The target is an actinomycete protein of peptidase inhibitor family I36, or possibly one domain of it. Its site combines an N-terminal stretch rich in alanine and leucine with a strand and nearby loops that mix aromatic, polar and acidic side chains.

Target sequence: MRIRNSALTAALAAAGALGMLATAAPAQADDIPDGLCGGVIDVDYCLWYNSNQKGGWTATYENIPNWANWNFSNGGQGTNGVNTPVKNNAASYANSHDSKTGVSYFNSNYAGASDVAPPRDKGNLSNTYNNNASFRWR

Starting minibinder, 93 residues: LAGIDFKTFPDGNIKFFLVVLLVLVAKELVKRGLLKADDVFSNEEFYKKFKEFVRKRFGERFAKAVDELFEEFRSGKHPELREKIIEKLREAE

Backbone model:
């Protein structure tokens, strides 16, 4: 069956891609759709620039041996730290994964002090607060 | 997406953003009977239309990331993520 452009456009409008369309409209300063850290799909580990899941945001569903080439983006929880490096600048986390533990590390390549995030857990970094260099799933 | 500069959006965040967008779009097409959940990564018409939608709204850098994402899922990279995506889409069948 052919998917026509008009059917795709209508599907996008009806599917709550409206959250993404609405965030293209600056007057509503809406959060990025639920699921940038869980909600739509529960597979990612997220970091924020500020404590309590505020400020610039990043997310991963893969192991990150070195955060060096990653910058915070606007995840809808504030703009502090947006476009600054993720490495050594994260204050808080959330693990949206429903069955895997995520681990933040002080050094690259999963070395040094760590913060452990059980499935579905969120909180503030402590051992790797502003010293987050790598992340892996356990 | 007020205040988001898509031109400087990091590549890793692009791919995850596109995963979220893909699930939202594909789920609605599945509800309408226009796409089967199990075919989301093999349906060439969906791939083409999704890529063009992304290009039009977010630019060529994001459209290129759609190609990379589909290649990864089609080649068997991220099998757990692929399965979770399909499970989410099956909820709409």
């Amino acid at each position: 069956m052919r998917i026509r452009n008009s059917a795709l456009t209508a599907a996008l409008a009806a599917a709550g891609a409206l959250g993404m369309l609405a965030t293209a409209a600056p007057a509503q300063a809406d959060d990025i759709p639920d699921g940038l850290c869980g909600g739509v799909i529960d597979v990612d580990y997220c970091l924020w620039y500020n404590s309590n899941q505020k400020g610039g945001w990043t997310a991963t569903y893969e192991n990150i041996p070195n955060w060096a080439n990653w910058n915070f983006s606007n995840g809808g929880q504030g703009t502090n730290g947006v476009n600054t490096p993720v490495k050594n600048n994260a204050a808080s986390y959330a693990n949206s994964h429903d069955s895997k533990t995520g681990v933040s590390y002080f050094n690259s390549n999963y070395a040094g002090a760590s913060d452990v995030a059980p499935p579905r857990d969120k909180g503030n970094l402590s051992n790797t607060y502003n010293n987050n260099a790598s992340f892996r799933w356990r | 997406l007020a205040g988001i500069d898509f031109k400087t959006f990091p590549d890793g965040n692009i791919k995850f953003f596109l995963v979220v967008l893909l699930v939202l779009v594909a789920k609605e097409l599945v509800k309408r009977g226009l796409l089967k959940a199990d075919d989301v990564f093999s349906n060439e018409e969906f791939y083409k239309k999704f890529k063009e939608f992304v290009r039009k709204r977010f630019g060529e850098r994001f459209a290129k990331a759609v190609d990379e994402l589909f290649e990864e899922f089609r080649s068997g990279k991220h099998p757990e993520l692929r399965e979770k995506i399909i499970e989410k889409l099956r909820e709409a069948e």

Every structure and binding outcome here is computed, and nothing has been measured. Each step applies one or more replacements to the running best, initially the starting binder.

Step 1 makes A2M, V23L and K84A. Binder A2 has no steady partner, V23 in helix 1 rests on target V40, and K84 in helix 5 meets target V43 and forms a salt bridge with D98. The variant's predicted binding parallels the running best, which stays. L23 and A84 both touch target I41, while M2 remains free. The salt bridge seems dispensable, though the other changes could mask its loss.

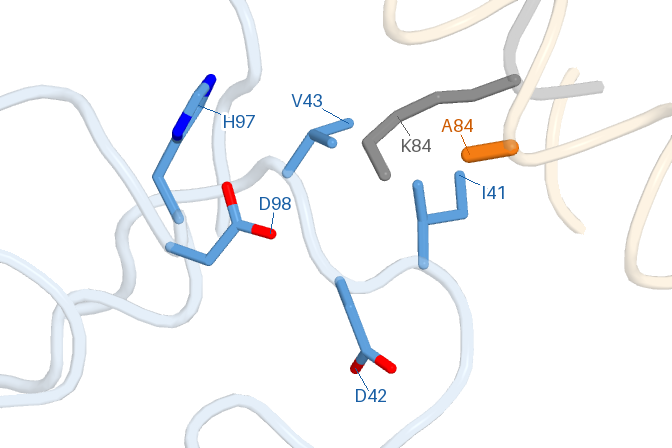
K84A, with the old side chain gray, the new one orange, and target residues including I41, V43 and D98 blue. Dashes in these pictures mark polar contacts in a single prediction; only those that persist from model to model count as bonds in the text.

Step 2 combines F17R, F46D and I85V. F17 in helix 1 has no steady contact, F46 in helix 3 grazes target I3, and I85 in helix 5 lies against target I41. With these, the binder ends up binding worse in the prediction, and they are dropped. No reliable placement on the target emerges. Putting charges where two phenylalanines stood may disturb the binder's own packing, but no single replacement can be blamed.

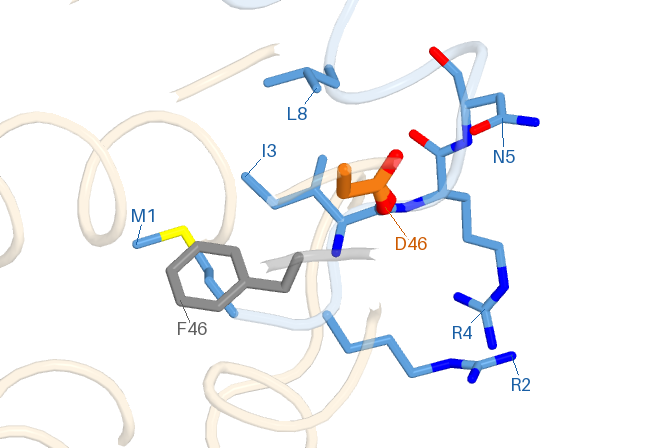
F46D near target R2, I3, N5 and L8.

Step 3 is F16H, in helix 1, where the phenylalanine sits among target L36, D44, W57, A59 and Y61. For F16H, predicted binding is higher, and it is carried forward. Histidine keeps those neighbours except Y61 and hydrogen-bonds to D44. A ring that both fills the space and partners the carboxylate probably suits this partly polar pocket.

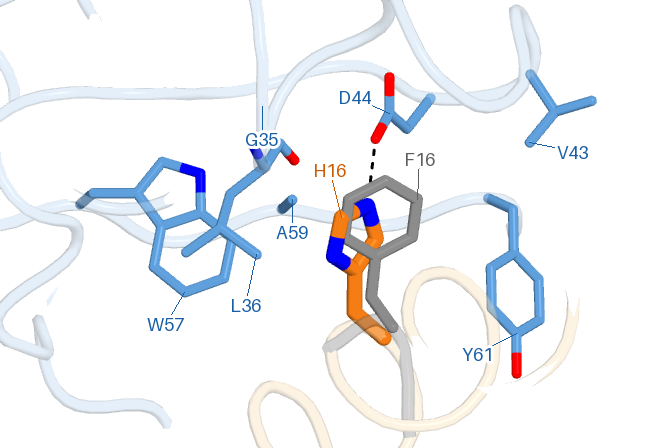
F16H among target L36, D44, W57, A59 and Y61.

Step 4 brings L1M, T8N and G12N. In the binder's opening loop, L1 touches target L21 and T8 hydrogen-bonds to target N83, while G12 in helix 1 skims target W70. Bearing these replacements, the binder is predicted to bind more strongly, and all three are kept. N12 now lies against W70, and binder H16 gains contact with target Y61, including a backbone hydrogen bond. Positions 1 and 8 lose contact, so N12 is a plausible contributor, though it is not tested alone.

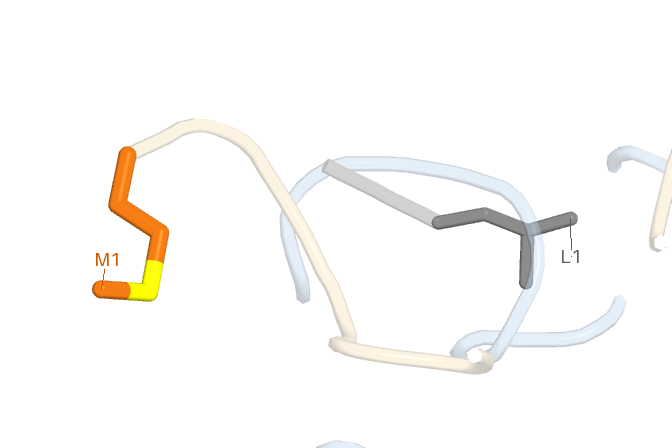
L1M, with the old binder laid onto the new pose and no target residue close enough to draw.

Step 5 makes L29F, K49R and L81N, in helices 1, 3 and 5. L29 touches target I3 and A7, K49 target L8, and L81 target Y61. This set is flagged as probably far looser than the running best in the model, and is dropped. F29 meets target I3, L8 and A11, R49 only brushes I3, and N81 shifts to V43. Binder H16 also loses Y61, so a weaker hold on that tyrosine may be part of the cost.

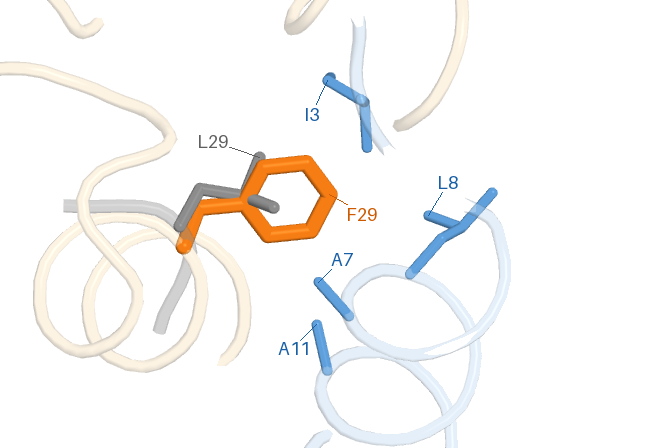
L29F beside target I3, A7, L8 and A11.

Step 6 is H16Y. The histidine touches target L36, D44, W57, A59 and Y61, with hydrogen bonds to D44 and Y61. H16Y is a large loss for predicted binding, so histidine stays. Tyrosine retains only A59 and Y61, and binder N13 loses its packing against target W57. Although tyrosine can donate a hydrogen bond, it is probably too long to sit where histidine reaches D44.

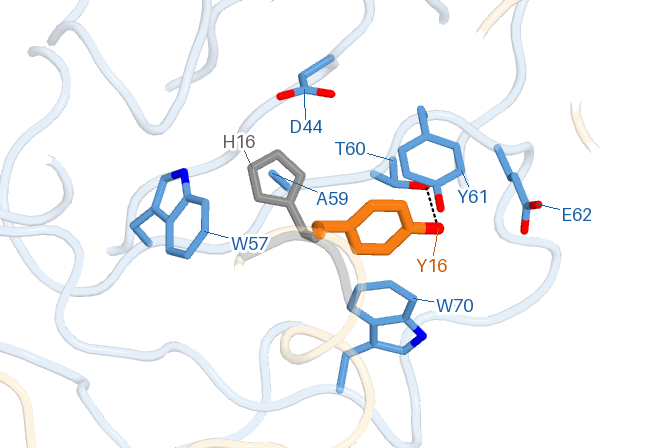
H16Y with target D44, W57, A59 and Y61.

Step 7 is R32M, late in helix 1, where arginine only just reaches target A7 and A10. The R32M variant's modelled binding parallels the running best, and it is not kept. Methionine settles against target A10 and A11. A nonpolar chain suits these alanines, but the patch may be too peripheral to matter.

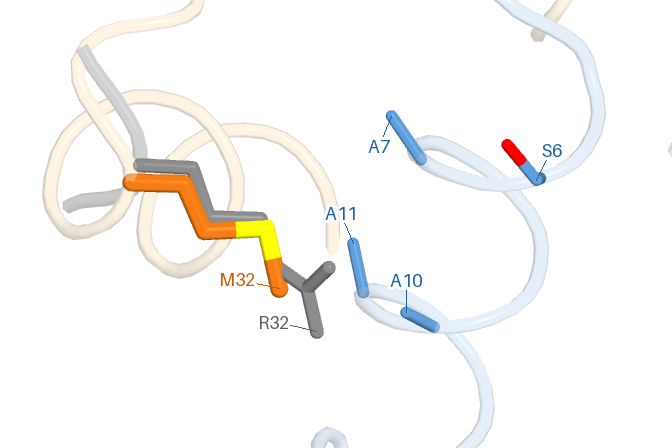
R32M beside target S6, A7, A10 and A11.

Step 8 is P10D, in the loop before helix 1, where proline rests on target N71 and S73. As for P10D, the binder ends up binding far better in the prediction, and becomes the running best. Aspartate hydrogen-bonds to the backbone of N71, and its own backbone bonds to S73. Binder N13 also gains a bond to the backbone of target W57. Proline has neither a backbone NH nor a polar side chain, so the gain likely comes from pairing with this loop's polar groups.

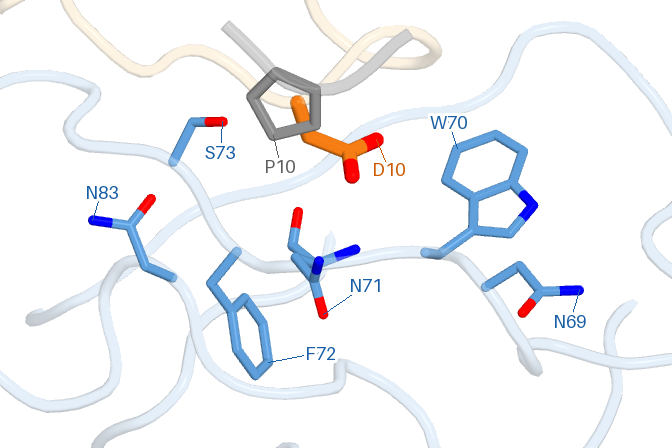
P10D against target W70, N71, F72 and S73.

Step 9 is G3D, at a loop glycine that lightly touches target N74 and G76. For G3D, computed binding is steady, and glycine stays. D3 hydrogen-bonds to N74 through its backbone, which suggests that the added carboxylate has little to do.

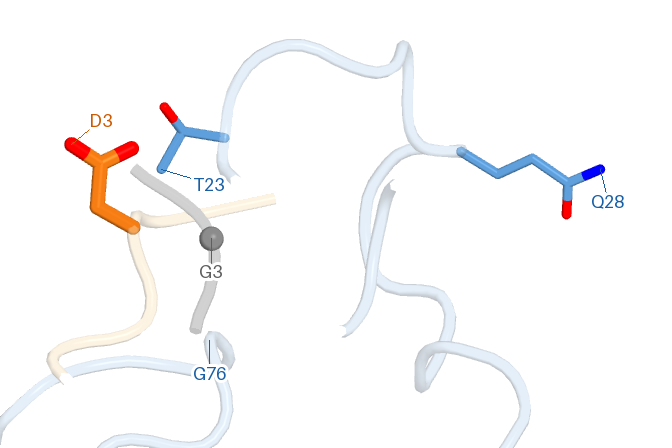
G3D with target T23, Q28 and G76.

Step 10 is N8D, in the same loop, where asparagine grazes target N83. Bearing N8D, the binder is expected to bind with essentially unchanged strength, and N8 stays. Aspartate makes the same faint contact, probably too little for its charge to count.

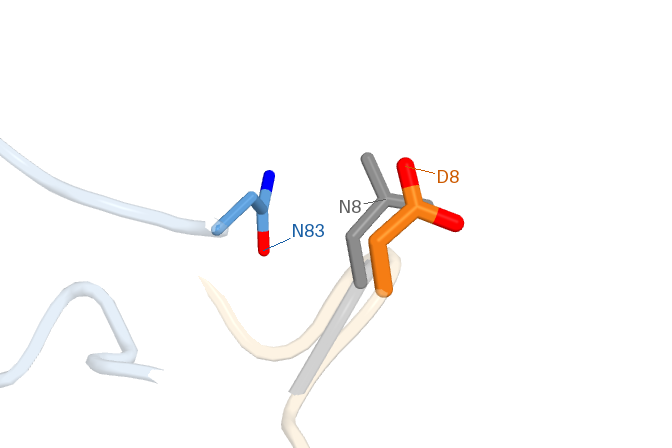
N8D near target N83.

Step 11 is F6I, at a loop phenylalanine that leans on target L21. The prediction flags F6I as probably indistinguishable from the running best, which is retained. Isoleucine has no steady partner, and contacts elsewhere are both gained and lost. The ring's contact with L21 appears to contribute little.

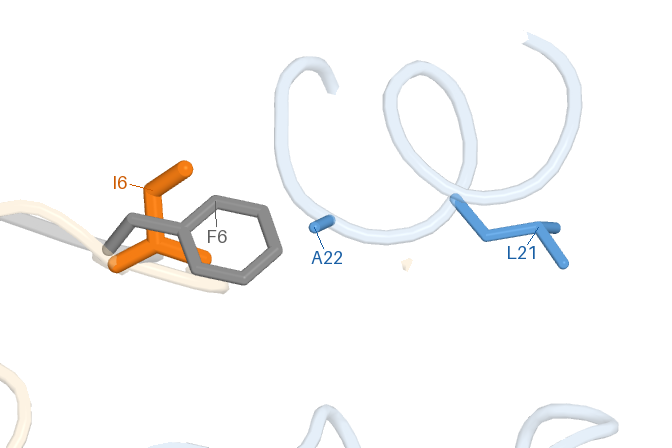
F6I near target L21 and A22.

Step 12 combines D10T, F17D and L29F. D10 hydrogen-bonds to target N71 and S73, F17 now touches target M20, and L29 meets target I3, L8 and A11. The combination is a large loss for predicted binding and is dropped. The complex is too uncertain for new contacts to be read. Weaker loop bonding, a charge beside methionine and crowding at position 29 are all possible causes.

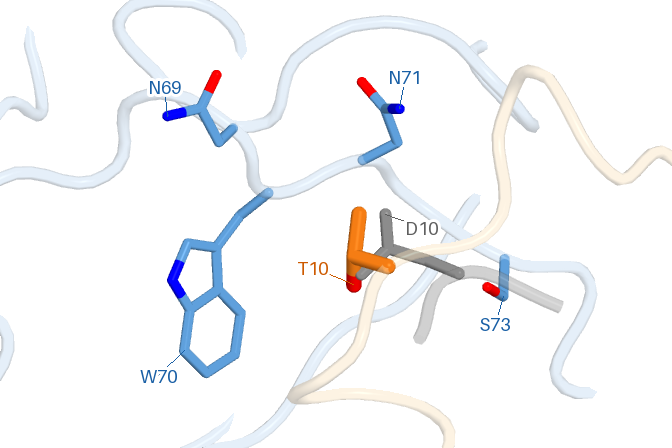
D10T, with the variant laid onto the earlier design's pose, beside target N69, W70, N71 and S73.

Step 13 makes I4E, N12L and F53N. Loop residue I4 touches target M20, P33 and G75, N12 lies on target W70 and bonds to the backbone of N69, and F53 in helix 3 meets target L12. The variant's predicted binding underperforms the running best, so none is kept. E4 has no steady partner, binder L12 keeps W70 without the hydrogen bond, and N53 touches target L8 and L12. Each swap changes polarity in a way that could mismatch its surroundings, and their effects cannot be separated.

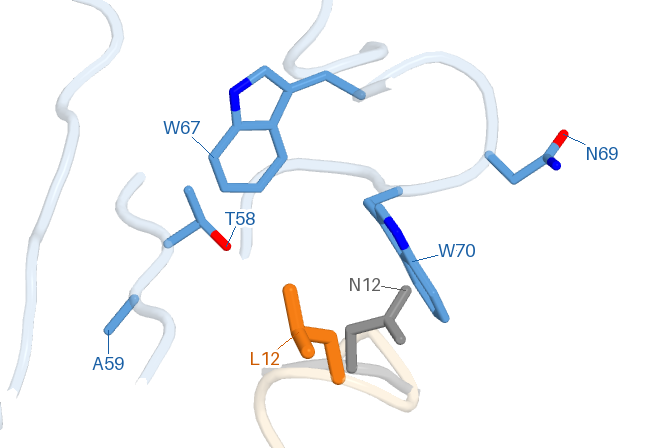
N12L with target T58, W67, N69 and W70.

Step 14 is F58Y, in helix 3, where the ring lies against target L21. As for F58Y, the modelled binder ends up binding about as well as before, and F58 stays. Tyrosine instead hydrogen-bonds to the backbone of target M20, apparently an even trade for the nonpolar contact.

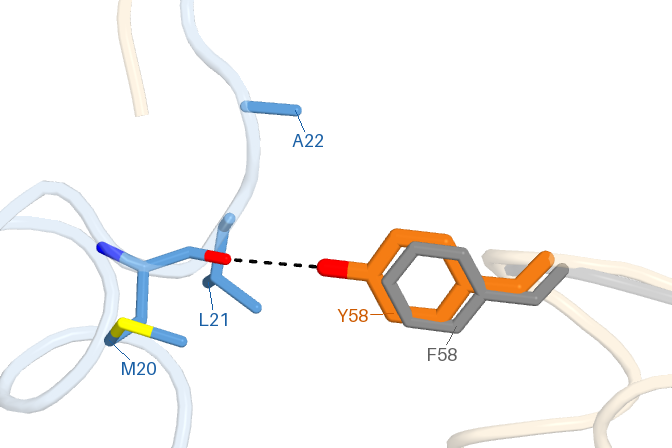
F58Y beside target M20, L21 and A22.

Step 15 is N13H, in helix 1. The asparagine hydrogen-bonds to target T58 and S73 and to the backbones of W57 and N71. For N13H, predicted binding is lower, so asparagine stays. Histidine keeps the bonds to T58 and S73 and adds contact with target W70 and F72, but loses the backbone bonds. The compact amide probably fits this polar network in a way that extra packing cannot replace.

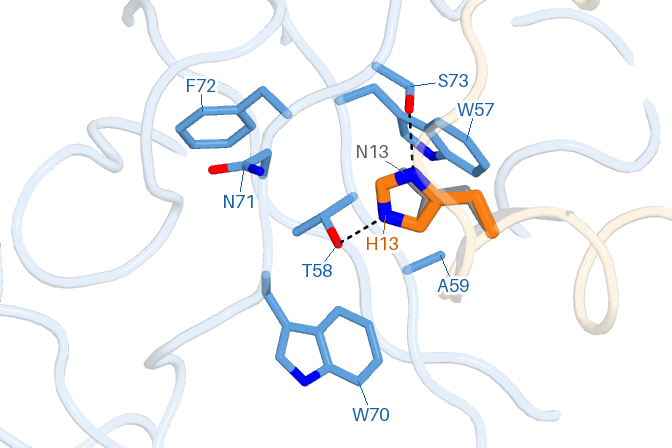
N13H among target W57, T58, W70, N71, F72 and S73.

Step 16 is A2Q, near the binder's N terminus, where alanine skims target G76. Bearing A2Q, the binder binds with much the same computed strength, and the replacement is not kept. Glutamine only brushes target T23 through P26, as might be expected of a loosely held chain end.

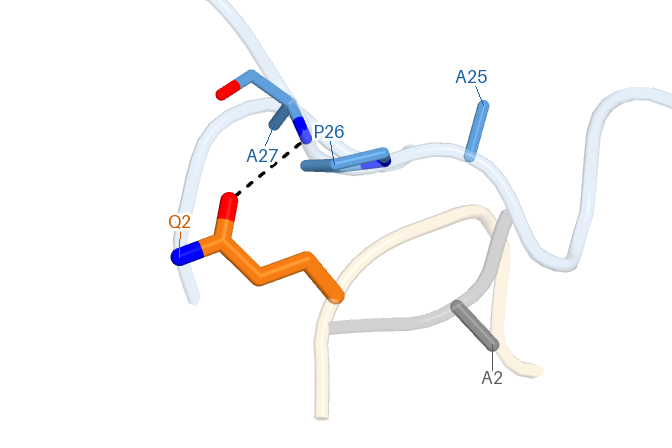
A2Q near target A25, P26 and A27.

Step 17 is F53I, at the helix 3 ring that touches target L12. The model flags F53I as probably indistinguishable from the running best, which stays. Isoleucine reaches both L8 and L12 of the target, suggesting that these leucines do not need an aromatic partner.

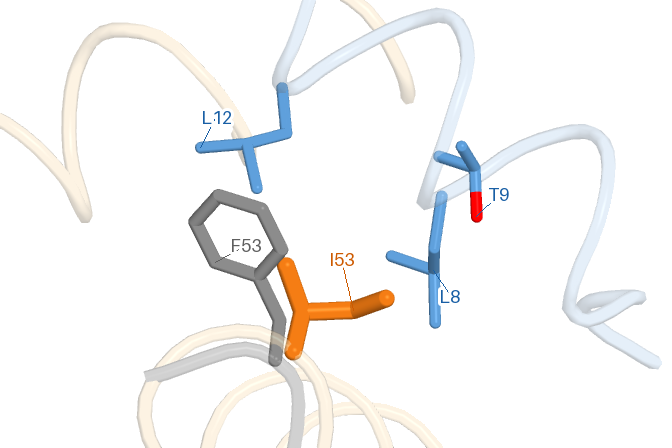
F53I beside target L8, T9 and L12.

Step 18 is V20L, in helix 1, where valine sits against target M20, G35 and V40. V20L is predicted to be binding-neutral and is not kept. Leucine moves onto target L36, which binder F17 also gains and H16 loses. The larger side chain seems to redistribute the packing without improving it.

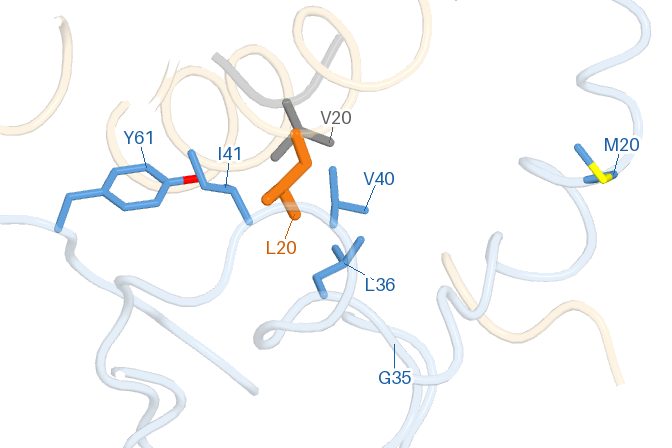
V20L among target M20, G35, L36 and V40.

The best design overall comes from step 8. It carries L1M, T8N, P10D, G12N and F16H, and is predicted to bind far better than the start.

Final sequence: MAGIDFKNFDDNNIKHFLVVLLVLVAKELVKRGLLKADDVFSNEEFYKKFKEFVRKRFGERFAKAVDELFEEFRSGKHPELREKIIEKLREAE

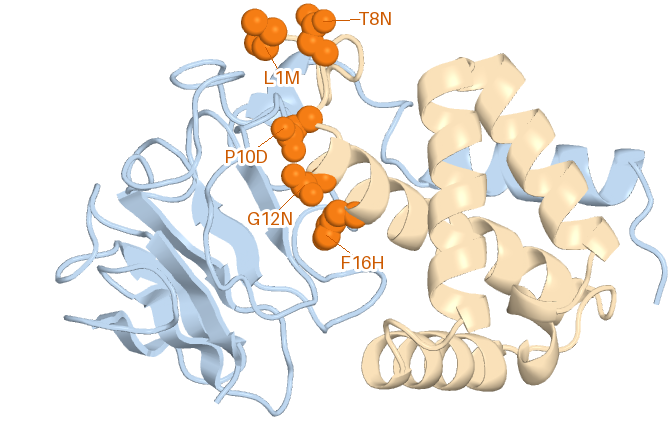
The whole final complex, with the target pale blue, the binder pale orange, and side chains that differ from the start as orange spheres.

The predictions favor a binder that meets the target's strand and adjoining loops with compact hydrogen-bonding side chains. The clearest preferences are aspartate over proline at binder position 10, facing target N71 and S73; asparagine at 13, bonding to target W57, T58, N71 and S73; and histidine at 16, reaching target D44 and Y61. Asparagine at 12, against target W70, may help too, though it is only tested alongside other replacements.

Around this polar centre, the favored design keeps nonpolar side chains: binder I4, F17 and V20 near target M20, binder L29, F46 and F53 along the target's N-terminal stretch, and binder L81 on target Y61. Positions 20 and 53 accept another hydrophobic residue, and the single replacements at 2, 3, 6, 8, 32 and 58 make little difference. The predictions argue against tyrosine at 16 and histidine at 13. Less certainly, because the evidence comes from combined replacements, they also disfavor phenylalanine at 29 and charged or polar residues at 4, 17, 46, 53 and 81.